The target is an acylphosphatase from Glaciihabitans tibetensis.

Target sequence: MAKNPRREETIRVIRKHAVVRGQVQGSGFRYYTQTEAIRRGLRGYVRDSADGSIEVEVEGDDTTVEDLIDWLKVGPTWAKVEKVEVAERLPSGRPGFHIL

Starting binder, a nanobody: QVQLVESGGGLVQAGGSLRLACIASGRTFSSYDMAWFRQAPGKEREFVAAIPKFIDGTYYGESVKGRFTISRDNAKNTVYLQMNRLKPEDTAVYFCAAKDVSGSRSSSYRPESFWGQGTQVTVSS

Here is the predicted structure of the unmutated complex.
């Protein structure tokens, strides 16, 4: 057993597509998501969808991407997140985290 | 408990400015996430802006970014919304909102939003 979590981390880049459902549009969700992603050094985008959901793609270090996905399950204070549907994507390498 | 009172609404011509204020009564203003919402007749309430307690920064709805600025003055228990370059589409009742984010409690605890009665903003063309 090697107890050195800081030393054993291998950078593994993943990309995930998330659909956030609930009372989520109109809550500031997109701007909170961009802020949280940038603070974590993640790339991708967020947008409102016509069906009332919010679409997020997030790319970066696998542990950090999973942490953002966990944050989406709660969302901003004024949102009520009911479900987050997650799918895998291939990394694109595009810089920045954009509101579309 | 907190009570919120909005002021500063009124009639203004398109292109003009208004500054709304929301005064919070209660000793725990600094423990609240503060926000502005608005509601036009026949429409759902819409997020306008937020200034959270625990995250540096401000957040804006897409229809107002670049035109509206939210700020808070903890010494005066007041949150402000500076509204510039107003458009007829900004006509609505504007509500100040607060949610206590100071901590979690038992599973029976359900933090509530507190809302003011609203202040009317009317933007004429």
């Amino acid at each position: 057993m090697a107890k050195n979590p800081r030393r054993e981390e291998t950078i593994r880049v993943i990309r995930k597509h998330a659909v956030v459902r609930g009372q989520v549009q109109g809550s500031g969700f997109r701007y909170y998501t961009q802020t949280e992603a940038i603070r974590r050094g993640l790339r991708g985008y967020v947008r409102d969808s016509a069906d009332g959901s919010i679409e997020v793609e997030v790319e970066g270090d696998d542990t950090t991407v999973e942490d953002l996905i966990d944050w989406l399950k709660v969302g901003p204070t004024w949102a009520k997140v009911e479900k987050v549907e997650v799918a895998e994507r291939l990394p694109s390498g595009r810089p920045g985290f954009h509101i579309l | 408990q907190v009570q919120l009172v909005e002021s500063g609404g009124g009639l203004v011509q398109a292109g003009g400015s208004l500054r709304l204020a929301c005064i919070a009564s209660g000793r725990t203003f600094s423990s609240y996430d503060m926000a502005w919402f608005r509601q036009a007749p026949g429409k759902e309430r819409e997020f306008v802006a937020a200034i959270p307690k625990f995250i540096d920064g401000t957040y804006y709805g897409e229809s107002v970014k670049g035109r509206f600025t939210i700020s808070r003055d903890n010494a005066k228990n007041t949150v402000y919304l500076q509204m510039n370059r107003l458009k007829p589409e900004d006509t609505a009742v504007y509500f100040c909102a607060a949610k206590d984010v100071s901590g979690s409690r038992s599973s029976s605890y359900r933090p509530e939003s507190f809302w003011g009665q609203g202040t009317q903003v009317t933007v004429s063309s």

Every structure and every outcome below is a computer prediction made from modelled interfaces, and none has been measured in a laboratory.

What happens if two binder residues become larger or more polar at once? The first trial pairs M to R at position 34, in CDR1, with P to Q at position 52, in CDR2 (positions count straight along the chain). The starting design has no dependable predicted pose, so neither old residue can be assigned a contact.

Result: predicted affinity is essentially unchanged, and the starting design stays the incumbent. The new arginine and glutamine have no trustworthy contacts either, so the structure offers no explanation.

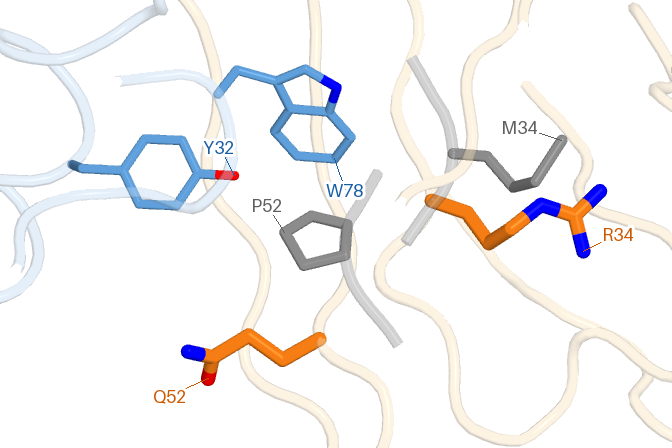
P to Q at position 52 and M to R at position 34, with old side chains in gray, new ones in orange and target residues Y32 and W78 in blue. In every panel, a dashed line is a polar contact in that particular model; only those that persist from model to model count as bonds in the text.

Does a greasy side chain at the tip of CDR2 matter? The next trial makes a single mutation, I to G at position 55, which removes the whole side chain. What the isoleucine touches is unknown, since the incumbent's pose is still unreliable.

Result: the variant ranks level with the incumbent, which stays. No reliable contact appears around the glycine, and the model gives no sign that the isoleucine was contributing.

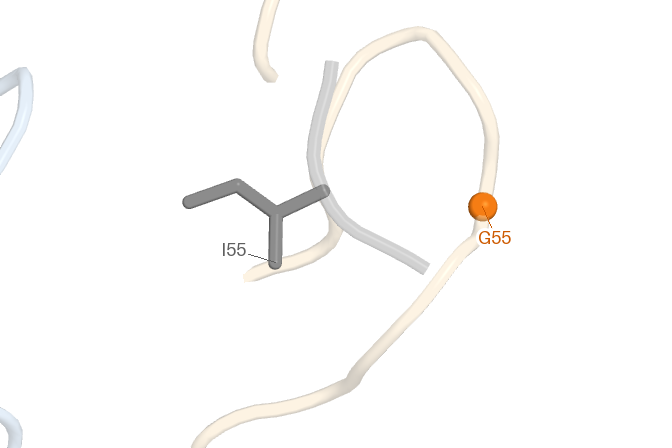
I to G at position 55, with the old binder laid onto the new pose and no target residue close enough to draw.

Can the binder give up two acids? This trial combines D to T at position 33, in CDR1, with D to W at position 56, in CDR2. Both aspartates carry negative charge, though their partners on the target, if any, can't be read from the model.

Result: the pair is computed to be unfavorable, and the incumbent stays. No dependable pose emerges. Lost negative charge is a possible reason, but the trial can't say which mutation does the harm.

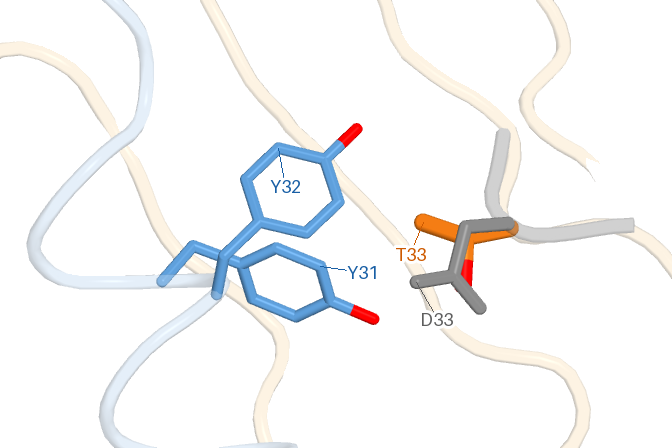
D to T at position 33, with the old binder laid onto the new pose and target residues Y31 and Y32 drawn.

Would an aromatic ring help in CDR2? Here P to F at position 52 comes with D to N at position 56, which keeps a similar size but drops the charge. Neither original residue has an established contact.

Result: predicted affinity falls, so the incumbent holds. The replacements gain no reliable contacts. Again an acid at 56 has gone, but the phenylalanine arrives with it, and the two effects can't be separated.

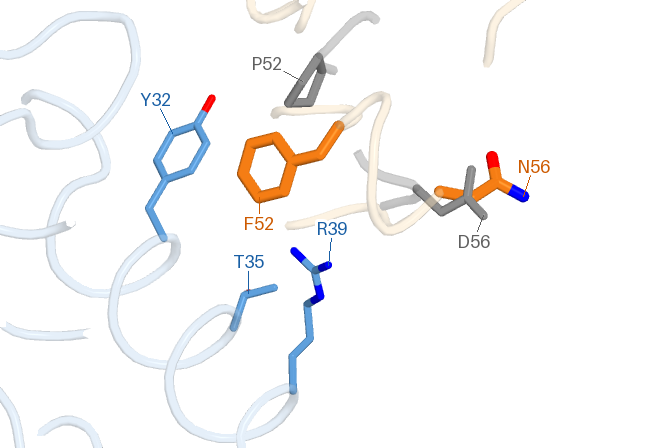
P to F and D to N at positions 52 and 56, near target residues Y32, T35 and R39.

What if position 33 turns fully hydrophobic? The mutation is D to L, alone this time, swapping a charged CDR1 side chain for a greasy one of similar length. The aspartate's surroundings are still unresolved.

Result: the variant ranks lower and is set aside. With only one mutation, the loss belongs to position 33. The likely reason is that leucine can't replace the aspartate's charge or hydrogen bonding, though no clear pose confirms it.

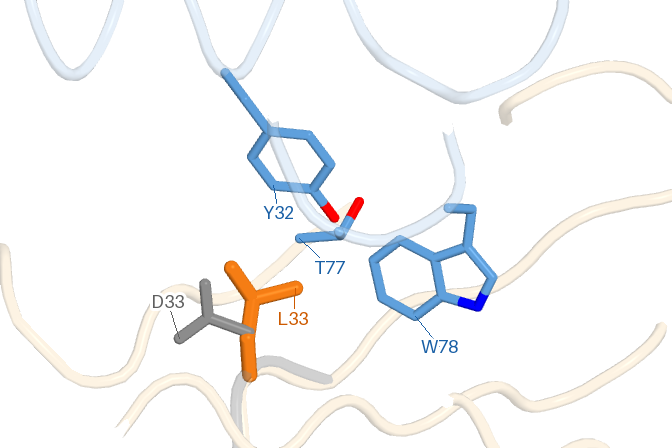
D to L at position 33, with the old binder laid onto the new pose and target residues Y32, T77 and W78 drawn.

How does CDR2 fare without its tyrosine? This trial joins Y to D at position 59 with A to L at position 97, at the start of CDR3. One mutation trades an aromatic ring for a small acid, and the other enlarges a small residue. The old contacts of both are undetermined.

Result: this is computed to be unfavorable, and the incumbent remains. Losing the ring may be costly, but the larger residue at 97 could equally be responsible.

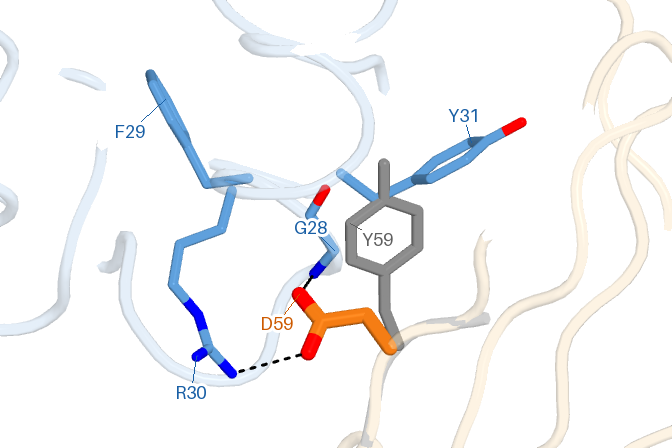
Y to D at position 59, with the old binder laid onto the new pose and target residues G28, F29, R30 and Y31 drawn.

Does I to G at position 55 look different in company? It returns here with K to I at position 99, in CDR3, where a positive charge gives way to a hydrophobic chain. The incumbent's model doesn't show what either original residue meets.

Result: predicted affinity drops, and the incumbent stays. Since the glycine alone made no difference, suspicion falls on the lost lysine charge, though the pair might also behave differently together.

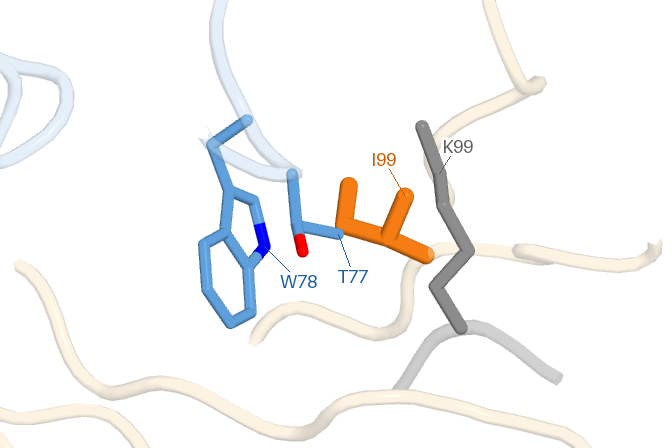
K to I at position 99, near target residues T77 and W78.

Is a small polar residue enough at position 59? The mutations are Y to S there and A to V at position 97, a gentler enlargement than leucine. As before, no contacts can be given for the tyrosine or the alanine.

Result: the variant ranks below the incumbent, which is kept. Serine retains a hydroxyl but not the aromatic ring, which may be the important part. The change at 97 keeps that uncertain.

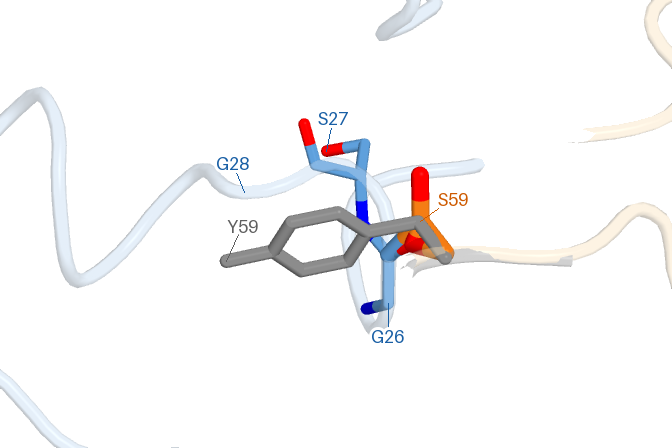
Y to S at position 59, with the old binder laid onto the new pose and target residues G26, S27 and G28 drawn.

Could a tyrosine work from CDR1 instead? One mutation, A to Y at position 35, adds a large ring, while the other, Y to G at position 59, takes one away. The incumbent still gives no reliable account of either site.

Result: the exchange is computed to be unfavorable, and the incumbent holds. A ring at 35 doesn't make up for the one missing at 59. Crowding at 35 is another possibility.

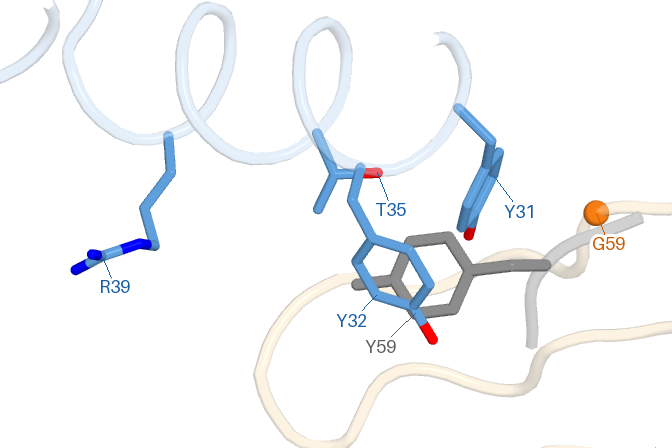
Y to G at position 59, near target residues Y31, Y32, T35 and R39.

What do two asparagines bring? This trial makes S to N at position 31, in CDR1, and G to N at position 57, in CDR2. The serine and glycine have no assignable contacts, and both replacements are larger and polar.

Result: predicted affinity rises, and this variant becomes the incumbent. It also has a confident pose. N57 lightly meets E36 and R39 on a target helix, where a polar side chain suits charged neighbors. N31 has no steady contact, so the gain can't be divided with certainty.

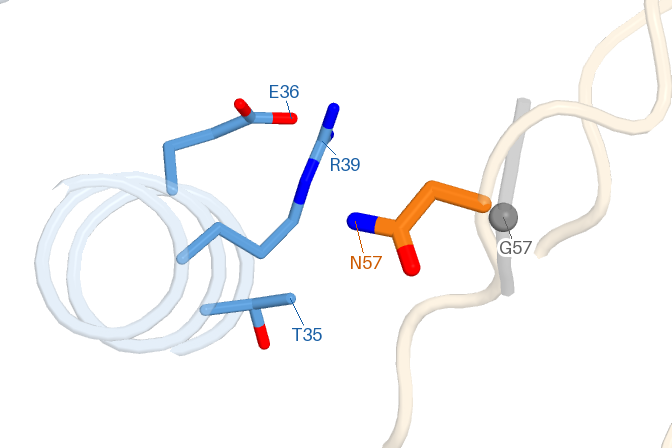
G to N at position 57, with the old binder laid onto the new pose and target residues T35, E36 and R39 drawn.

With contacts now visible, can CDR3 swap its lysine for a ring? The mutations are K to Y at position 99 and S to N at position 113. K99 hydrogen-bonds to the backbone of T77 and lies against T77 and W78, in a target loop. S113 only grazes W78.

Result: the variant ranks lower, its confident pose disappears, and the incumbent stays. Losing the lysine's hydrogen bond is a plausible cause, but asparagine at 113 may share the blame.

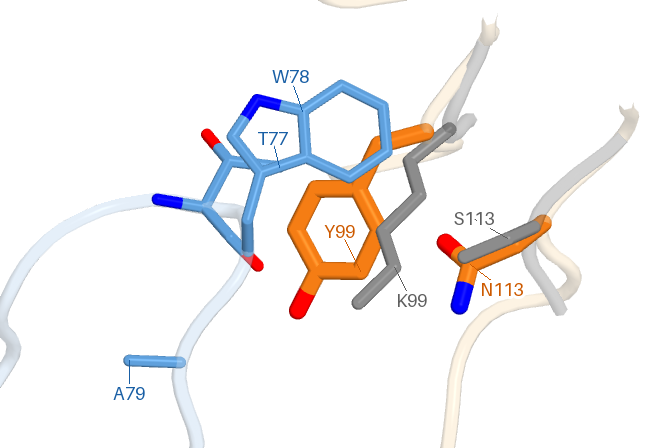
K to Y and S to N at positions 99 and 113, with the variant laid onto the earlier design's pose and target residues T77, W78 and A79 drawn.

What if position 113 gains just a little bulk? S to T there is combined with P to G at position 111, also in CDR3. S113 has its slight contact with W78, while P111 has no steady contact.

Result: predicted affinity rises, and both mutations pass into the new incumbent. T113 now rests firmly against W78, perhaps because its extra methyl group adds hydrophobic surface. D33 also meets W78, and R110 hydrogen-bonds to the backbones of G75 and P76. G111 touches nothing steadily, but its share can't be ruled out.

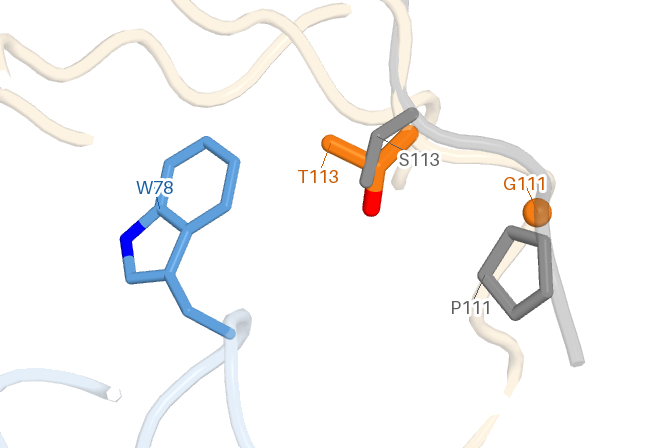
S to T at position 113 and P to G at position 111, near target residue W78.

Is there a better choice than proline at position 52? The single mutation is P to D, placing a negative charge in CDR2. The proline has no steady contact with the target.

Result: the change is computed to be favorable, and D52 joins the incumbent. The aspartate makes no steady contact itself, but Y59 gains a hydrogen bond to the target's R39. The added negative charge may suit a region containing that arginine, though the contacts don't prove it.

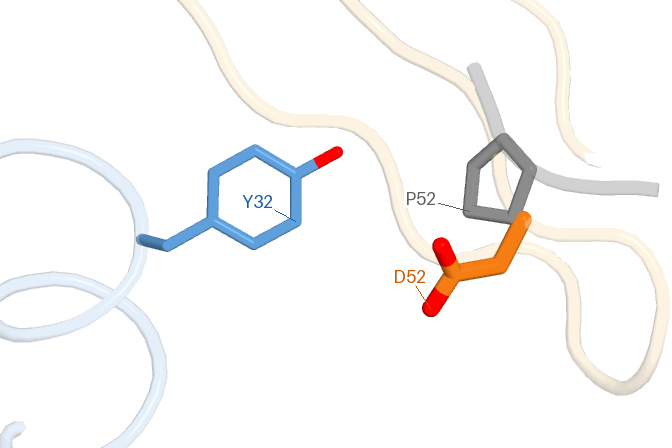
P to D at position 52, near target residue Y32.

Can a long, charged side chain fit where a tiny one sits? This trial sets A to R at position 35 beside R to N at position 105, in CDR3. A35 lies against W78, and R105 has only faint contact with V74 and T77.

Result: predicted affinity falls sharply, the confident pose is lost, and the incumbent stays. Arginine is probably too large and too charged for the spot beside W78, although the change at 105 comes with it.

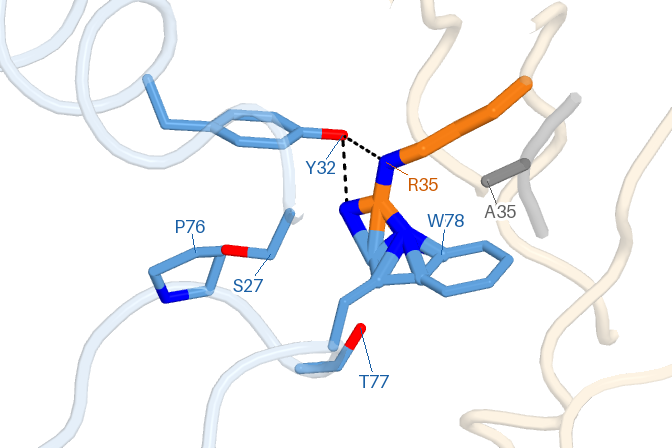
A to R at position 35, near target residues S27, Y32, P76, T77 and W78.

Does threonine serve at position 33 now that its surroundings are clear? D to T there is joined by Y to W at position 109, in CDR3. D33 hydrogen-bonds to T77 and packs against T77 and W78, while Y109 has no steady contact.

Result: the variant ranks far lower, and the incumbent is kept. T33 still packs against T77 and W78 but loses the hydrogen bond, a likely source of the drop. W109 gains contact with T77, which evidently doesn't compensate.

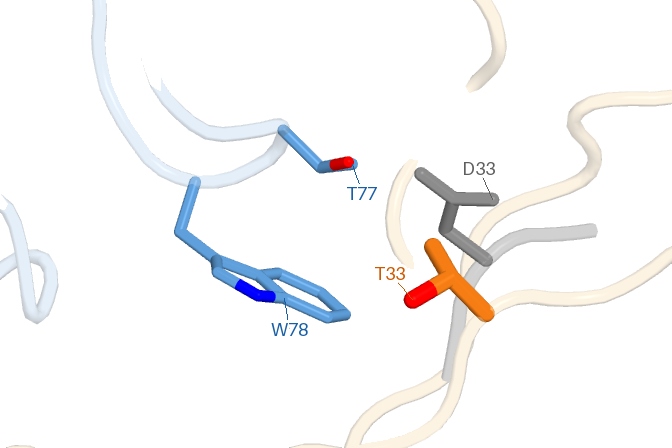
D to T at position 33, near target residues T77 and W78.

How about tyrosine at position 99 with a different partner? K to Y returns, now alongside Y to H at position 109. The lysine holds its hydrogen bond to the T77 backbone and its packing on T77 and W78. Y109 makes no steady contact.

Result: this is computed to be strongly unfavorable, and the incumbent stays. Y99 keeps the packing but not the hydrogen bond, so packing alone seems insufficient. H109 finds no steady contact either.

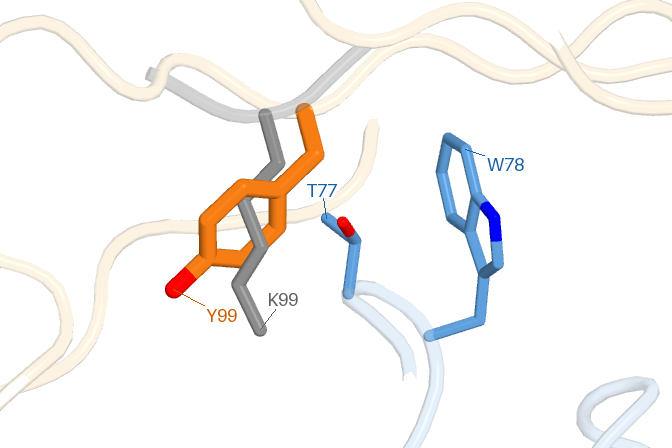
K to Y at position 99, near target residues T77 and W78.

And if position 99 changes by itself? The mutation is K to I, which offers hydrophobic bulk but no charge or hydrogen-bonding group in place of the lysine that grips T77 and W78.

Result: predicted affinity falls steeply, this time with no second mutation to share the cause, and the incumbent remains. I99 still packs against T77 and W78, but the bond to the T77 backbone is gone. So are D33's packing on W78 and Y59's hydrogen bond to R39. The lysine's polar end appears to matter beyond its own contact.

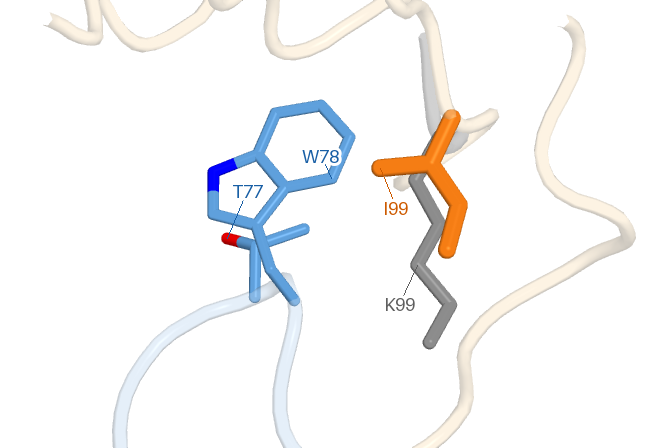
K to I at position 99, near target residues T77 and W78.

What does the tyrosine at position 59 contribute now? Y to D is tried again, with R to Y at position 105. Y59 packs on Y32 and T35 and hydrogen-bonds to E36 and R39, all on one target helix. R105 barely reaches V74 and T77.

Result: the variant ranks far below the incumbent, which stays, and no confident pose survives. Aspartate is too small to replace the ring's packing, and its negative charge should sit poorly near E36. The mutation at 105 may add to the loss.

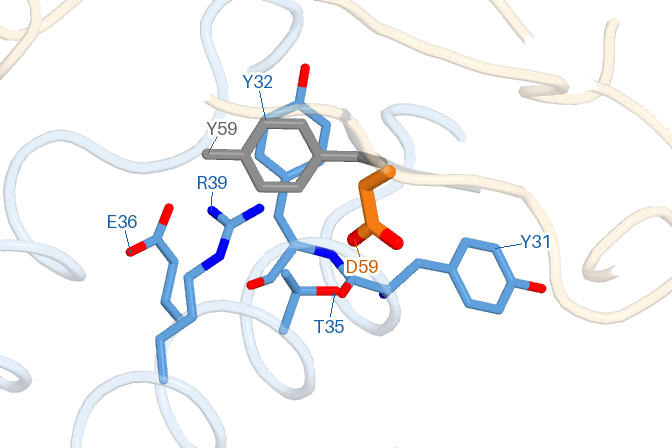
Y to D at position 59, with the variant laid onto the earlier design's pose and target residues Y31, Y32, T35, E36 and R39 drawn.

Can residues that miss the target still shift the prediction? This trial makes K to R at position 53 and I to G at position 55, both in CDR2. Neither original side chain has a steady contact.

Result: predicted affinity rises, and the pair enters the incumbent. R53 and G55 don't touch the target steadily either, so the contacts leave the gain unexplained. Glycine at 55 made no difference alone in the starting design, but that doesn't settle how credit divides here.

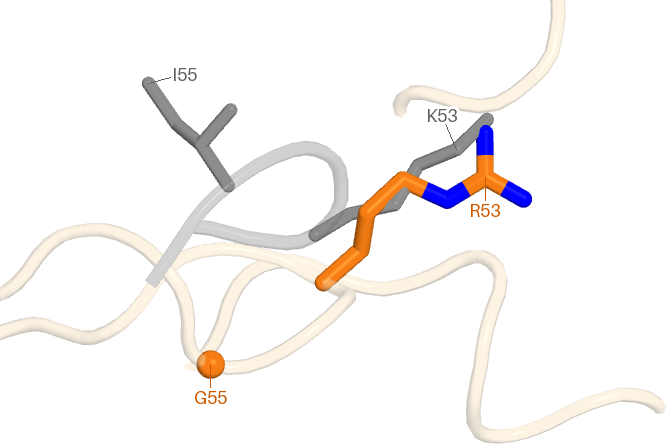
K to R and I to G at positions 53 and 55, with no target residue close enough to draw.

This incumbent is the overall best. It carries N31, D52, R53, G55, N57, G111 and T113, ranks far higher than the starting design, and has a confident predicted interface.

Final binder: QVQLVESGGGLVQAGGSLRLACIASGRTFSNYDMAWFRQAPGKEREFVAAIDRFGDNTYYGESVKGRFTISRDNAKNTVYLQMNRLKPEDTAVYFCAAKDVSGSRSSSYRGETFWGQGTQVTVSS

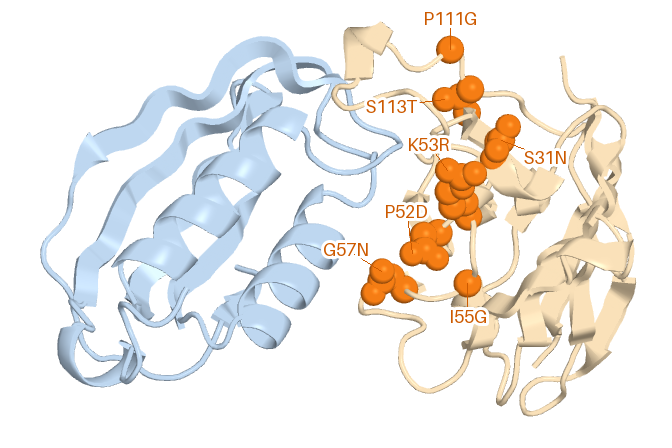
The whole final complex, with the target in pale blue, the binder in pale orange and the side chains that differ from the start as orange spheres.

What, then, does this target want from a binder? The predictions favor a grip on two neighboring surfaces: the loop containing T77 and W78, and the helix running from Y32 to R39.

At the loop, position 99 wants lysine, which combines packing with a hydrogen bond to the T77 backbone. Isoleucine and tyrosine keep packing in some models, yet every variant with either ranks lower. Position 33 wants aspartate, since leucine alone is unfavorable and both threonine variants also fall. Position 113 probably favors threonine against W78, though its gain came together with glycine at 111. Small alanines at 35 and 97 also lie against W78. Enlarging them never helped, but always came with another mutation, so keeping them small is a cautious preference.

At the helix, position 59 wants tyrosine, whose ring packs on Y32 and T35 while it hydrogen-bonds to E36 and R39. Aspartate, serine and glycine all accompany losses, always in pairs. Asparagine at 57 is a good polar partner for R39, and aspartate at 52 helps without steady contact. F47 and A50 pack on this side too, and F37 packs on W78, but none of the three was varied.

The predictions therefore advise against trading the lysine or aspartate of the loop contact for greasy side chains, removing the ring at 59, or crowding W78 with a large residue at 35. The benefit of R53 with G55 is best kept as a pair, its cause still open.